Researcher: How does a helical minibinder grip a site where exposed backbone and hydrophobic side chains lie among charges of both signs? The target is the toxin HicA.

Target sequence: MTRRQKLIEKAMNNPAGIRFKELCLLAEHMGFQKRGGKGSHVVYERDGVEEILTFQDHKGMAKPYQVKQMLAVIEKYRLGERE

Starting binder: DLPPQTPEERARAARLLAKASRQLVELGREPPSPDVADLQDGALYALEEFAEEMSDRGERRELLRFIAELARAVKAGDERRLERTMRRMRAVLQ

Co-folded model of the target and the binder:
Amino acid sequence: MTRRQKLIEKAMNNPAGIRFKELCLLAEHMGFQKRGGKGSHVVYERDGVEEILTFQDHKGMAKPYQVKQMLAVIEKYRLGERE
Amino acid sequence: DLPPQTPEERARAARLLAKASRQLVELGREPPSPDVADLQDGALYALEEFAEEMSDRGERRELLRFIAELARAVKAGDERRLERTMRRMRAVLQ
């Protein structure tokens, strides 16, 4: 099981337990590029994905709904390696 | 004193502004909730970041004024104002 797949499973099982850095790593694994951000915010964008993703560092943790948004985008666009 | 911007770099920033503004309008059509509000705040943050990338000072200021109006429309739940402001901003980007 890949590092990426382990992180997806962790996020699915417990969105509230995902660290901010873990969420950013997941986005980068899915081909998103950091396009901006300062302080506690980062902005991610990917060609072929309609959504712009803005993540907030809340004392080292990701916000659960932002984790859920990342998972929904992964499913919507079948990101990662399905085949 | 921003560095010169290539036409390609400006076009990409303009595309991202359009993308984030469409996202904001689409979220404005969703039933209000704390989760929707959180995503709207994220889209507004991204709009400001992309506007700050514009090298032309006049264009940058005008875009930031439109984004402030978008933020007020979001706070008021004013979908018509949100859509109207997005259309005006898109015209500036052309």

Modeller: It has to match that mixed chemistry locally, here with two helices facing the target. All the structures and outcomes we discuss are computed from predictions of the interface, not measured.

Researcher: The first candidate changes Glu53 to Gln, on the binder's helix 2. What happens?

Modeller: Predicted affinity rises, and this becomes the baseline. Glu53 forms a salt bridge with target Arg35, whereas the neutral amide hydrogen-bonds to that residue's backbone. The backbone bond may suit this spot better, though helix 1 contacts shift too: binder Lys19 settles against target Glu45, while binder Arg12 loses its salt bridge there.

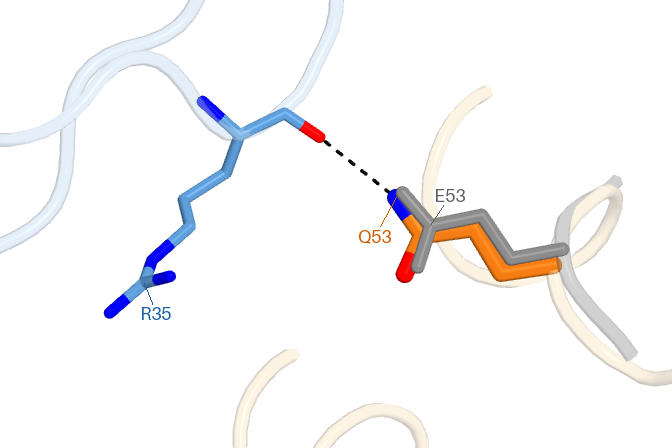
Glu53 to Gln beside target Arg35, with the old side chain gray, the new one orange and target residues blue. These views use one predicted model apiece and draw its polar contacts as dashes; the discussion ignores those that don't recur across predictions.

Researcher: What about Tyr45 to Arg, also on helix 2?

Modeller: That candidate is predicted to bind much more weakly. Tyrosine lies against target Gly37, His41, Val43 and Thr54 and hydrogen-bonds to the backbone of Lys38. Arginine touches and hydrogen-bonds to His41 alone. A flexible, charged chain probably cannot cover this patch as a ring does.

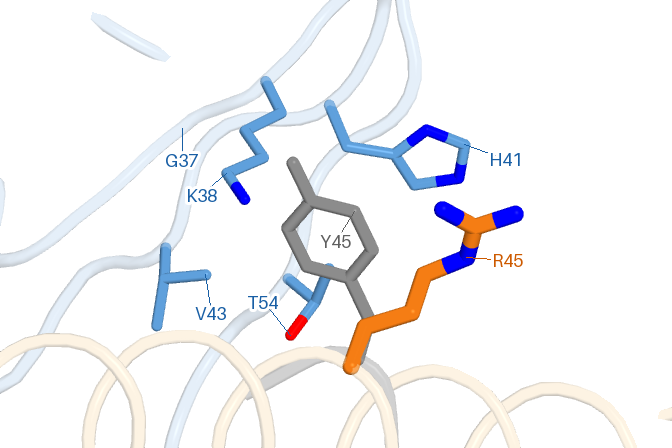
Tyr45 to Arg, with target Gly37, Lys38, His41, Val43 and Thr54.

Researcher: And Asp35 to Trp, early in that helix?

Modeller: Predicted affinity is about unchanged, so Asp35 stays. The indole rests on target Gln69 and Ala72, but both this position and binder Leu39 lose contact with target Tyr65. The gains and losses may cancel.

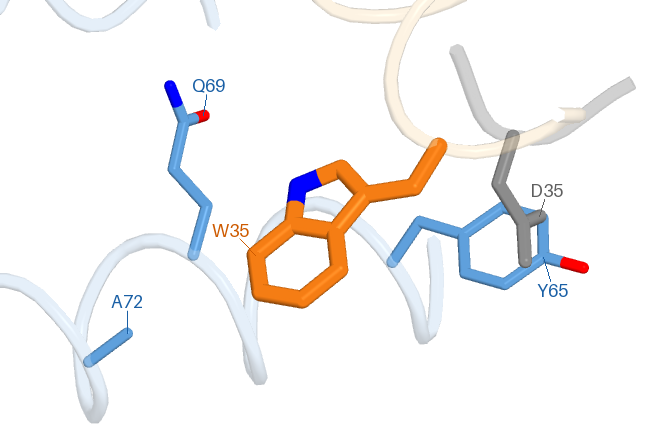
Asp35 to Trp, with target Tyr65, Gln69 and Ala72.

Researcher: On helix 1, what does Ala20 to Leu do?

Modeller: Predicted affinity falls sharply. Alanine only grazes target Ile52, and leucine presses against it. However, binder Lys19 loses its packing with target Glu45 and its bond to the Arg46 backbone, and binder Gly42 loses its backbone hydrogen bond to target Thr54. The added bulk seems to disturb how both helices sit.

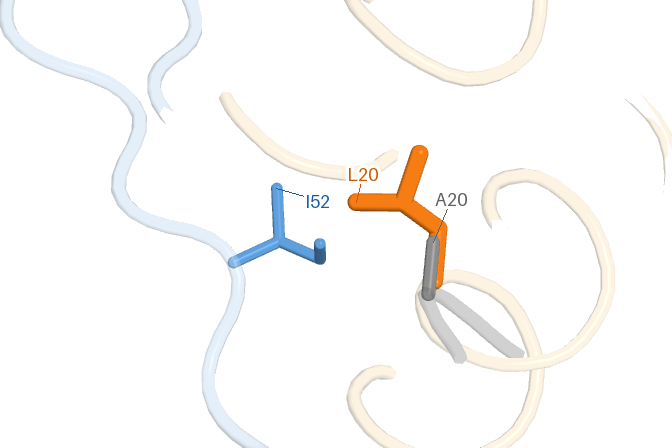
Ala20 to Leu beside target Ile52.

Researcher: How does Leu16 to Asn fare, one turn earlier?

Modeller: It is predicted to bind more tightly, and Asn16 joins Gln53 in the baseline. Leucine touches target Arg35 and Glu45. Asparagine keeps only Glu45, while binder Arg12 comes to rest on Arg35 and binder Lys19 stops packing against Glu45. A polar side chain plausibly suits these charged neighbours better.

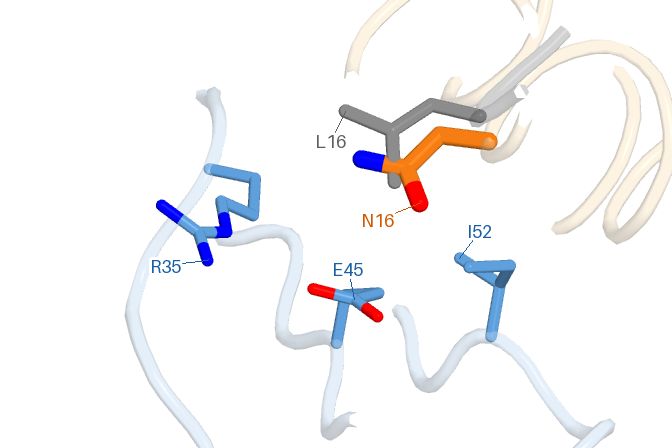
Leu16 to Asn, with target Arg35, Glu45 and Ile52.

Researcher: What if the edit is Tyr45 to Phe?

Modeller: Predicted affinity holds about level, and the baseline keeps tyrosine. Phenylalanine loses the hydrogen bond to target Lys38 and the contact with Thr54, but lies against Gly37, Lys38, His41 and Val43. This suggests the ring matters more than its hydroxyl.

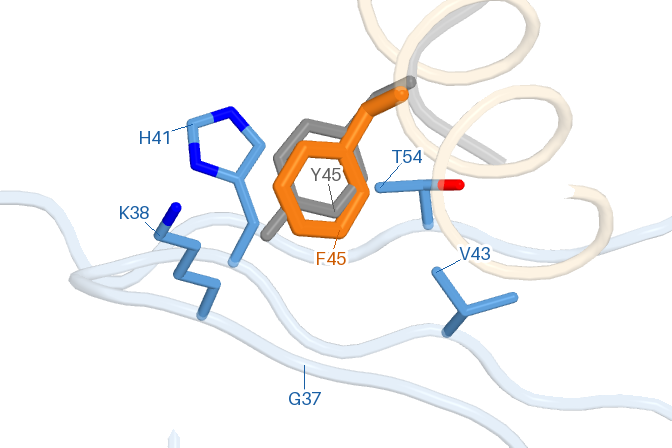
Tyr45 to Phe, with target Gly37, Lys38, His41, Val43 and Thr54.

Researcher: And Gln23 to Val, on helix 1?

Modeller: The candidate is predicted to bind far more weakly. Glutamine lies along target Glu51 and Ile52 and hydrogen-bonds to the Ile52 backbone. Valine, shorter and without a polar group, hardly reaches that loop, which probably accounts for the loss. Binder Tyr45 also parts from target Thr54.

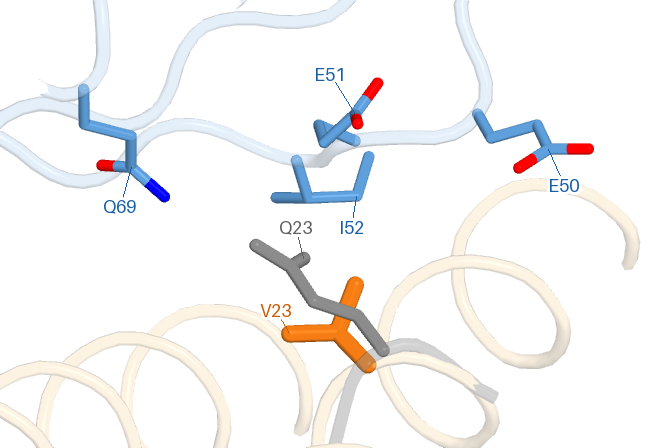
Gln23 to Val, with target Glu50, Glu51, Ile52 and Gln69.

Researcher: What comes of Arg12 to Tyr, earlier in that helix?

Modeller: Predicted affinity falls. Arginine touches target Arg35 despite their like charges. Tyrosine keeps that contact, removes the repulsion and hydrogen-bonds to target Arg35 and Glu45. Elsewhere, binder Arg15 gains a salt bridge with target Asp47, while binder Glu26 nears the similarly charged target Glu50. Most of this looks favorable, so the contacts do not readily explain the result.

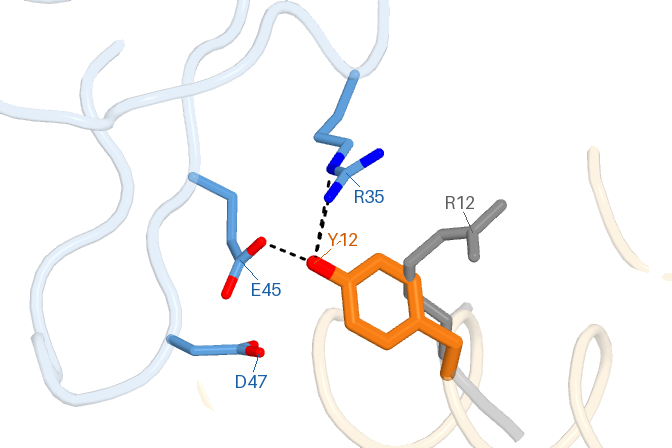
Arg12 to Tyr, with target Arg35, Glu45 and Asp47.

Researcher: How about Lys19 to Thr, on the same helix?

Modeller: There is a large fall in predicted affinity. Lysine forms a salt bridge with target Glu45, hydrogen-bonds to the backbones of Arg46 and Val49, and leans on Glu50 and Ile52. Threonine retains only Ile52, apparently lacking the reach and charge for the rest. Binder Glu49 also loses its bonds to target Gly37 and Lys38.

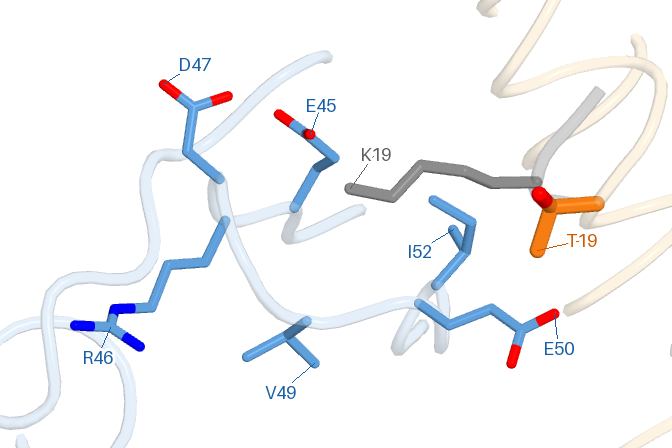
Lys19 to Thr, with target Glu45, Arg46, Val49, Glu50 and Ile52.

Researcher: On helix 2, what does Phe50 to Tyr do?

Modeller: It is predicted to bind much more weakly. Phenylalanine sits against target Arg35, Val43 and Ile52. Tyrosine loses Val43, and the salt bridge from binder Arg22 to target Glu50 disappears. The hydroxyl may be hard to accommodate on this largely hydrophobic patch.

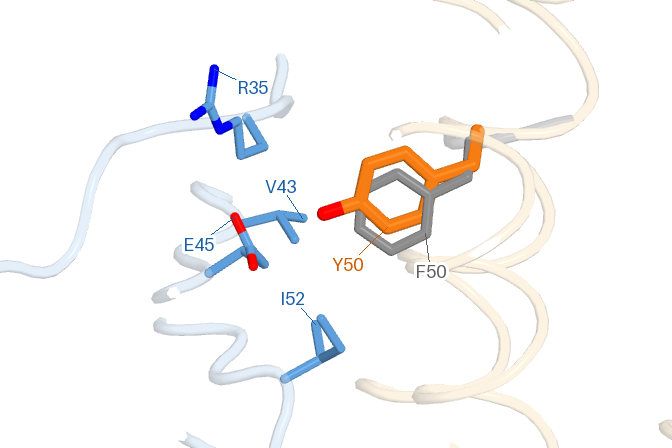
Phe50 to Tyr, with target Arg35, Val43, Glu45 and Ile52.

Researcher: And Gln23 to Ile?

Modeller: Predicted affinity falls steeply. Isoleucine preserves glutamine's contact with target Glu51 and Ile52, but not its backbone hydrogen bond. Binder Arg22 loses its salt bridge to target Glu50, and binder Tyr45 leaves target Thr54. Taken with valine, this suggests that packing cannot replace the amide's bond.

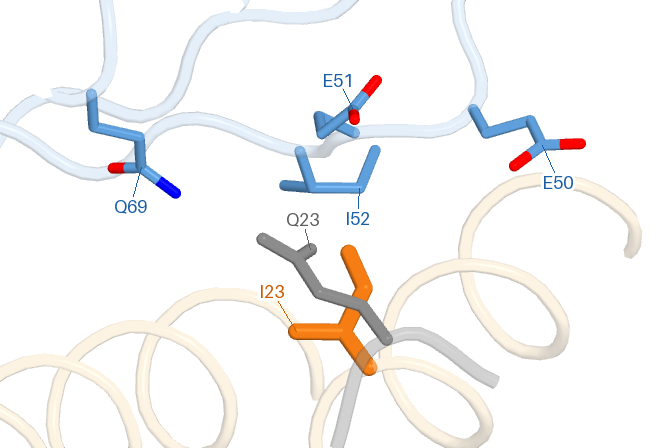
Gln23 to Ile, with target Glu50, Glu51, Ile52 and Gln69.

Researcher: What about Lys19 to Ser?

Modeller: This candidate is predicted to bind more weakly. Like threonine, serine touches target Ile52 but gives up lysine's salt bridge and backbone bonds, again pointing to a need for length and charge. Binder Phe50 also loses contact with target Arg35. Serine may cost less than threonine because binder Glu49 keeps its bonds.

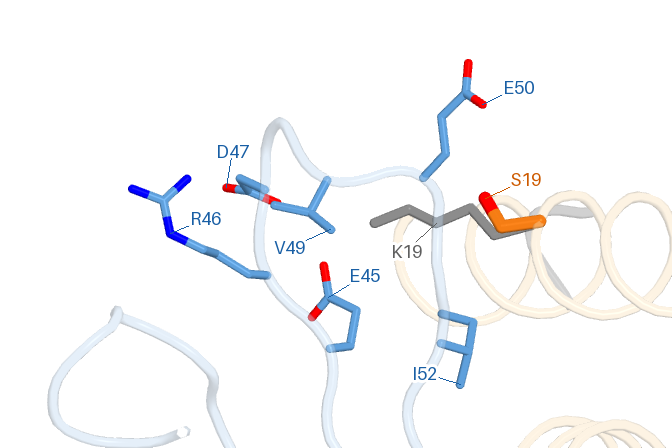
Lys19 to Ser, with target Glu45, Arg46, Val49, Glu50 and Ile52.

Researcher: What happens with Ala46 to Glu, in the middle of helix 2?

Modeller: Predicted affinity falls a long way. Alanine's methyl group rests on target Val43. With glutamate, the prediction gives no reliable placement, so the new contacts are unknown. A larger, charged group plausibly fits poorly against that hydrophobic surface.

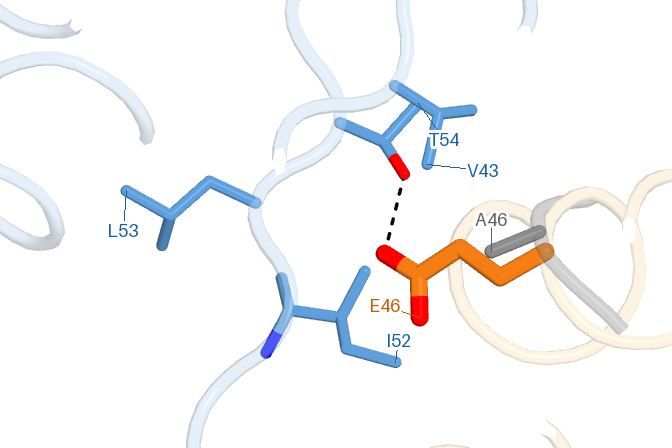
Ala46 to Glu, with target Val43, Ile52, Leu53 and Thr54.

Researcher: And Asp38 to Gly, earlier in that helix?

Modeller: Predicted affinity rises, and Gly38 enters the baseline. Aspartate forms a salt bridge with target Lys63, whereas glycine merely brushes target Tyr65. Giving up a salt bridge for a residue that usually destabilizes helices would ordinarily look costly, and the contacts leave the gain unexplained.

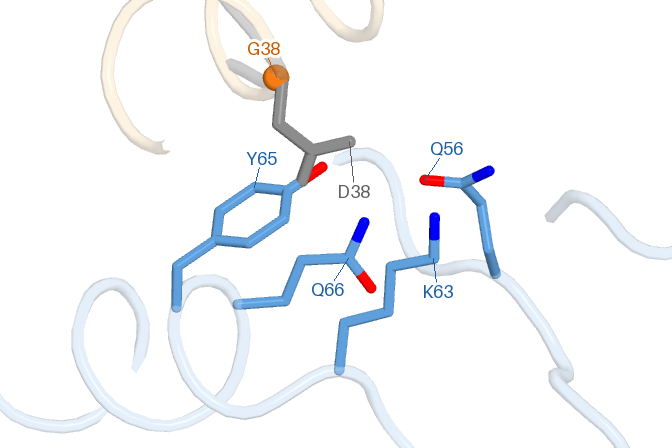
Asp38 to Gly, with target Gln56, Lys63, Tyr65 and Gln66.

Researcher: How does Glu49 to Pro fare, further along?

Modeller: It is predicted to bind far more weakly. Glutamate touches target Gly37, hydrogen-bonds to its backbone and forms a salt bridge with Lys38. Proline makes no lasting contact and, lacking a backbone NH, may distort the helix. Binder Tyr45 also loses contact with target Gly37, as does binder Lys19 with target Glu50.

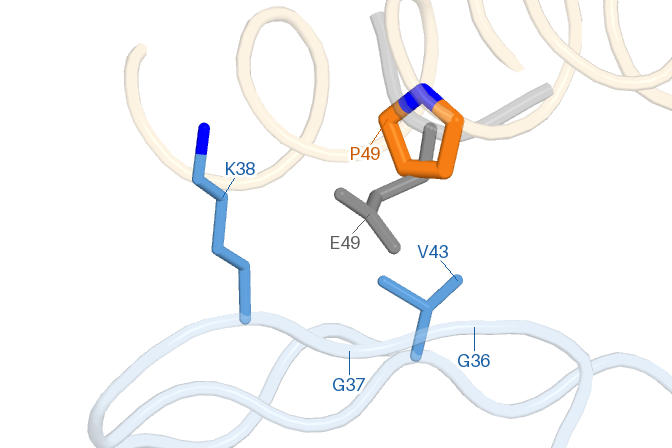
Glu49 to Pro, with target Gly36, Gly37, Lys38 and Val43.

Researcher: What does Tyr45 to Phe do now that the baseline carries Gly38?

Modeller: Predicted affinity is again much the same, and tyrosine stays. The hydrogen bond to target Lys38 goes, but the ring covers Gly37, Lys38, His41, Val43 and, this time, Thr54. The hydroxyl appears dispensable in both backgrounds.

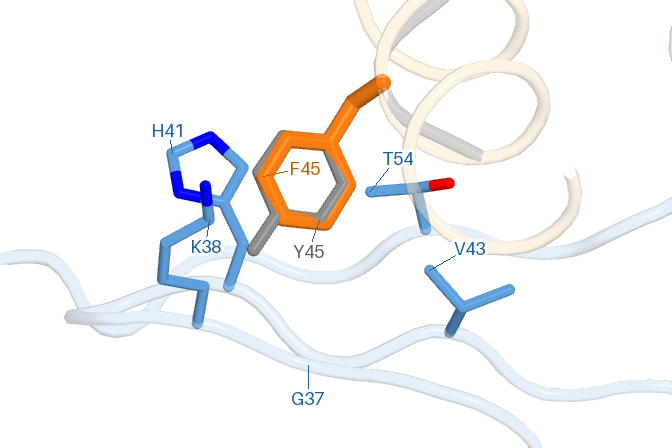
Tyr45 to Phe, with target Gly37, Lys38, His41, Val43 and Thr54.

Researcher: And Asn16 to Ser, on helix 1?

Modeller: It is predicted to bind about as tightly, so Asn16 remains. Where asparagine rests against target Glu45, serine hydrogen-bonds to both Glu45 and Arg35. Binder Lys19 gains packing with Glu45, and binder Gln53 a hydrogen bond to Arg35. Either small polar residue seems to serve, perhaps because the added bonds only replace bonds to water.

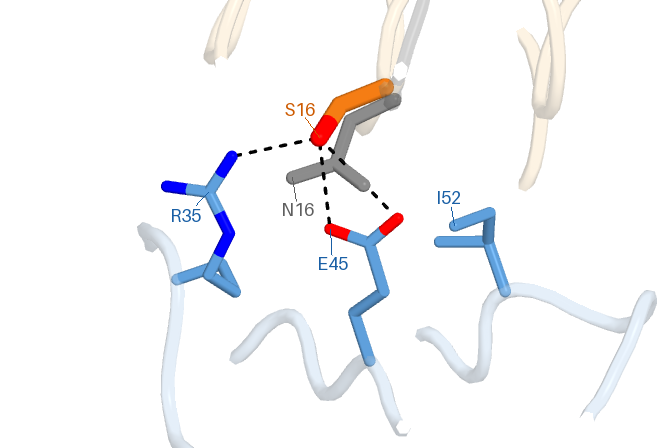
Asn16 to Ser, with target Arg35, Glu45 and Ile52.

Researcher: Which design is best overall?

Modeller: The one combining Glu53 to Gln, Leu16 to Asn and Asp38 to Gly. It is predicted to bind far more tightly than the start, with a confidently modelled interface.

Its sequence: DLPPQTPEERARAARNLAKASRQLVELGREPPSPDVAGLQDGALYALEEFAEQMSDRGERRELLRFIAELARAVKAGDERRLERTMRRMRAVLQ

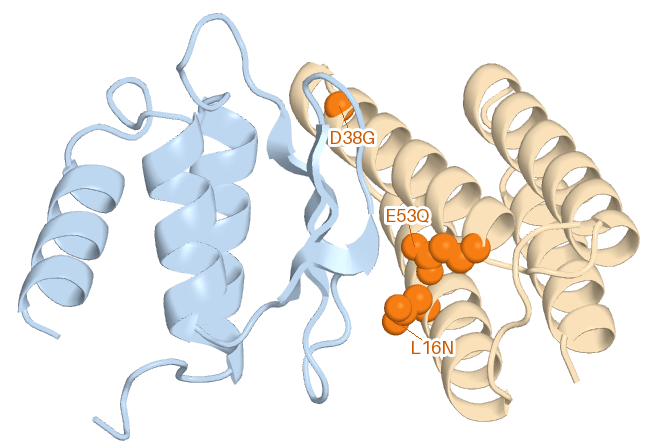
The whole complex, with the target pale blue, the binder pale orange and the edited positions 16, 38 and 53 as orange spheres.

Researcher: So what does this target want from a binder?

Modeller: On helix 1, the predictions favor long polar side chains that reach the target's backbone: Lys19, which also pairs with target Glu45, and Gln23, which bonds to target Ile52. On helix 2, they favor packing around target Val43, with Tyr or Phe at position 45, a small Ala46 and a nonpolar Phe50, while Glu49 holds the target's Gly37 and Lys38. They also prefer a small polar residue at binder position 16, glutamine at 53 and, for unclear reasons, glycine at 38.

They disfavor shortening Lys19, making position 23 hydrophobic, adding bulk at 20, and placing arginine at 45, glutamate at 46, proline at 49 or tyrosine at 12 or 50.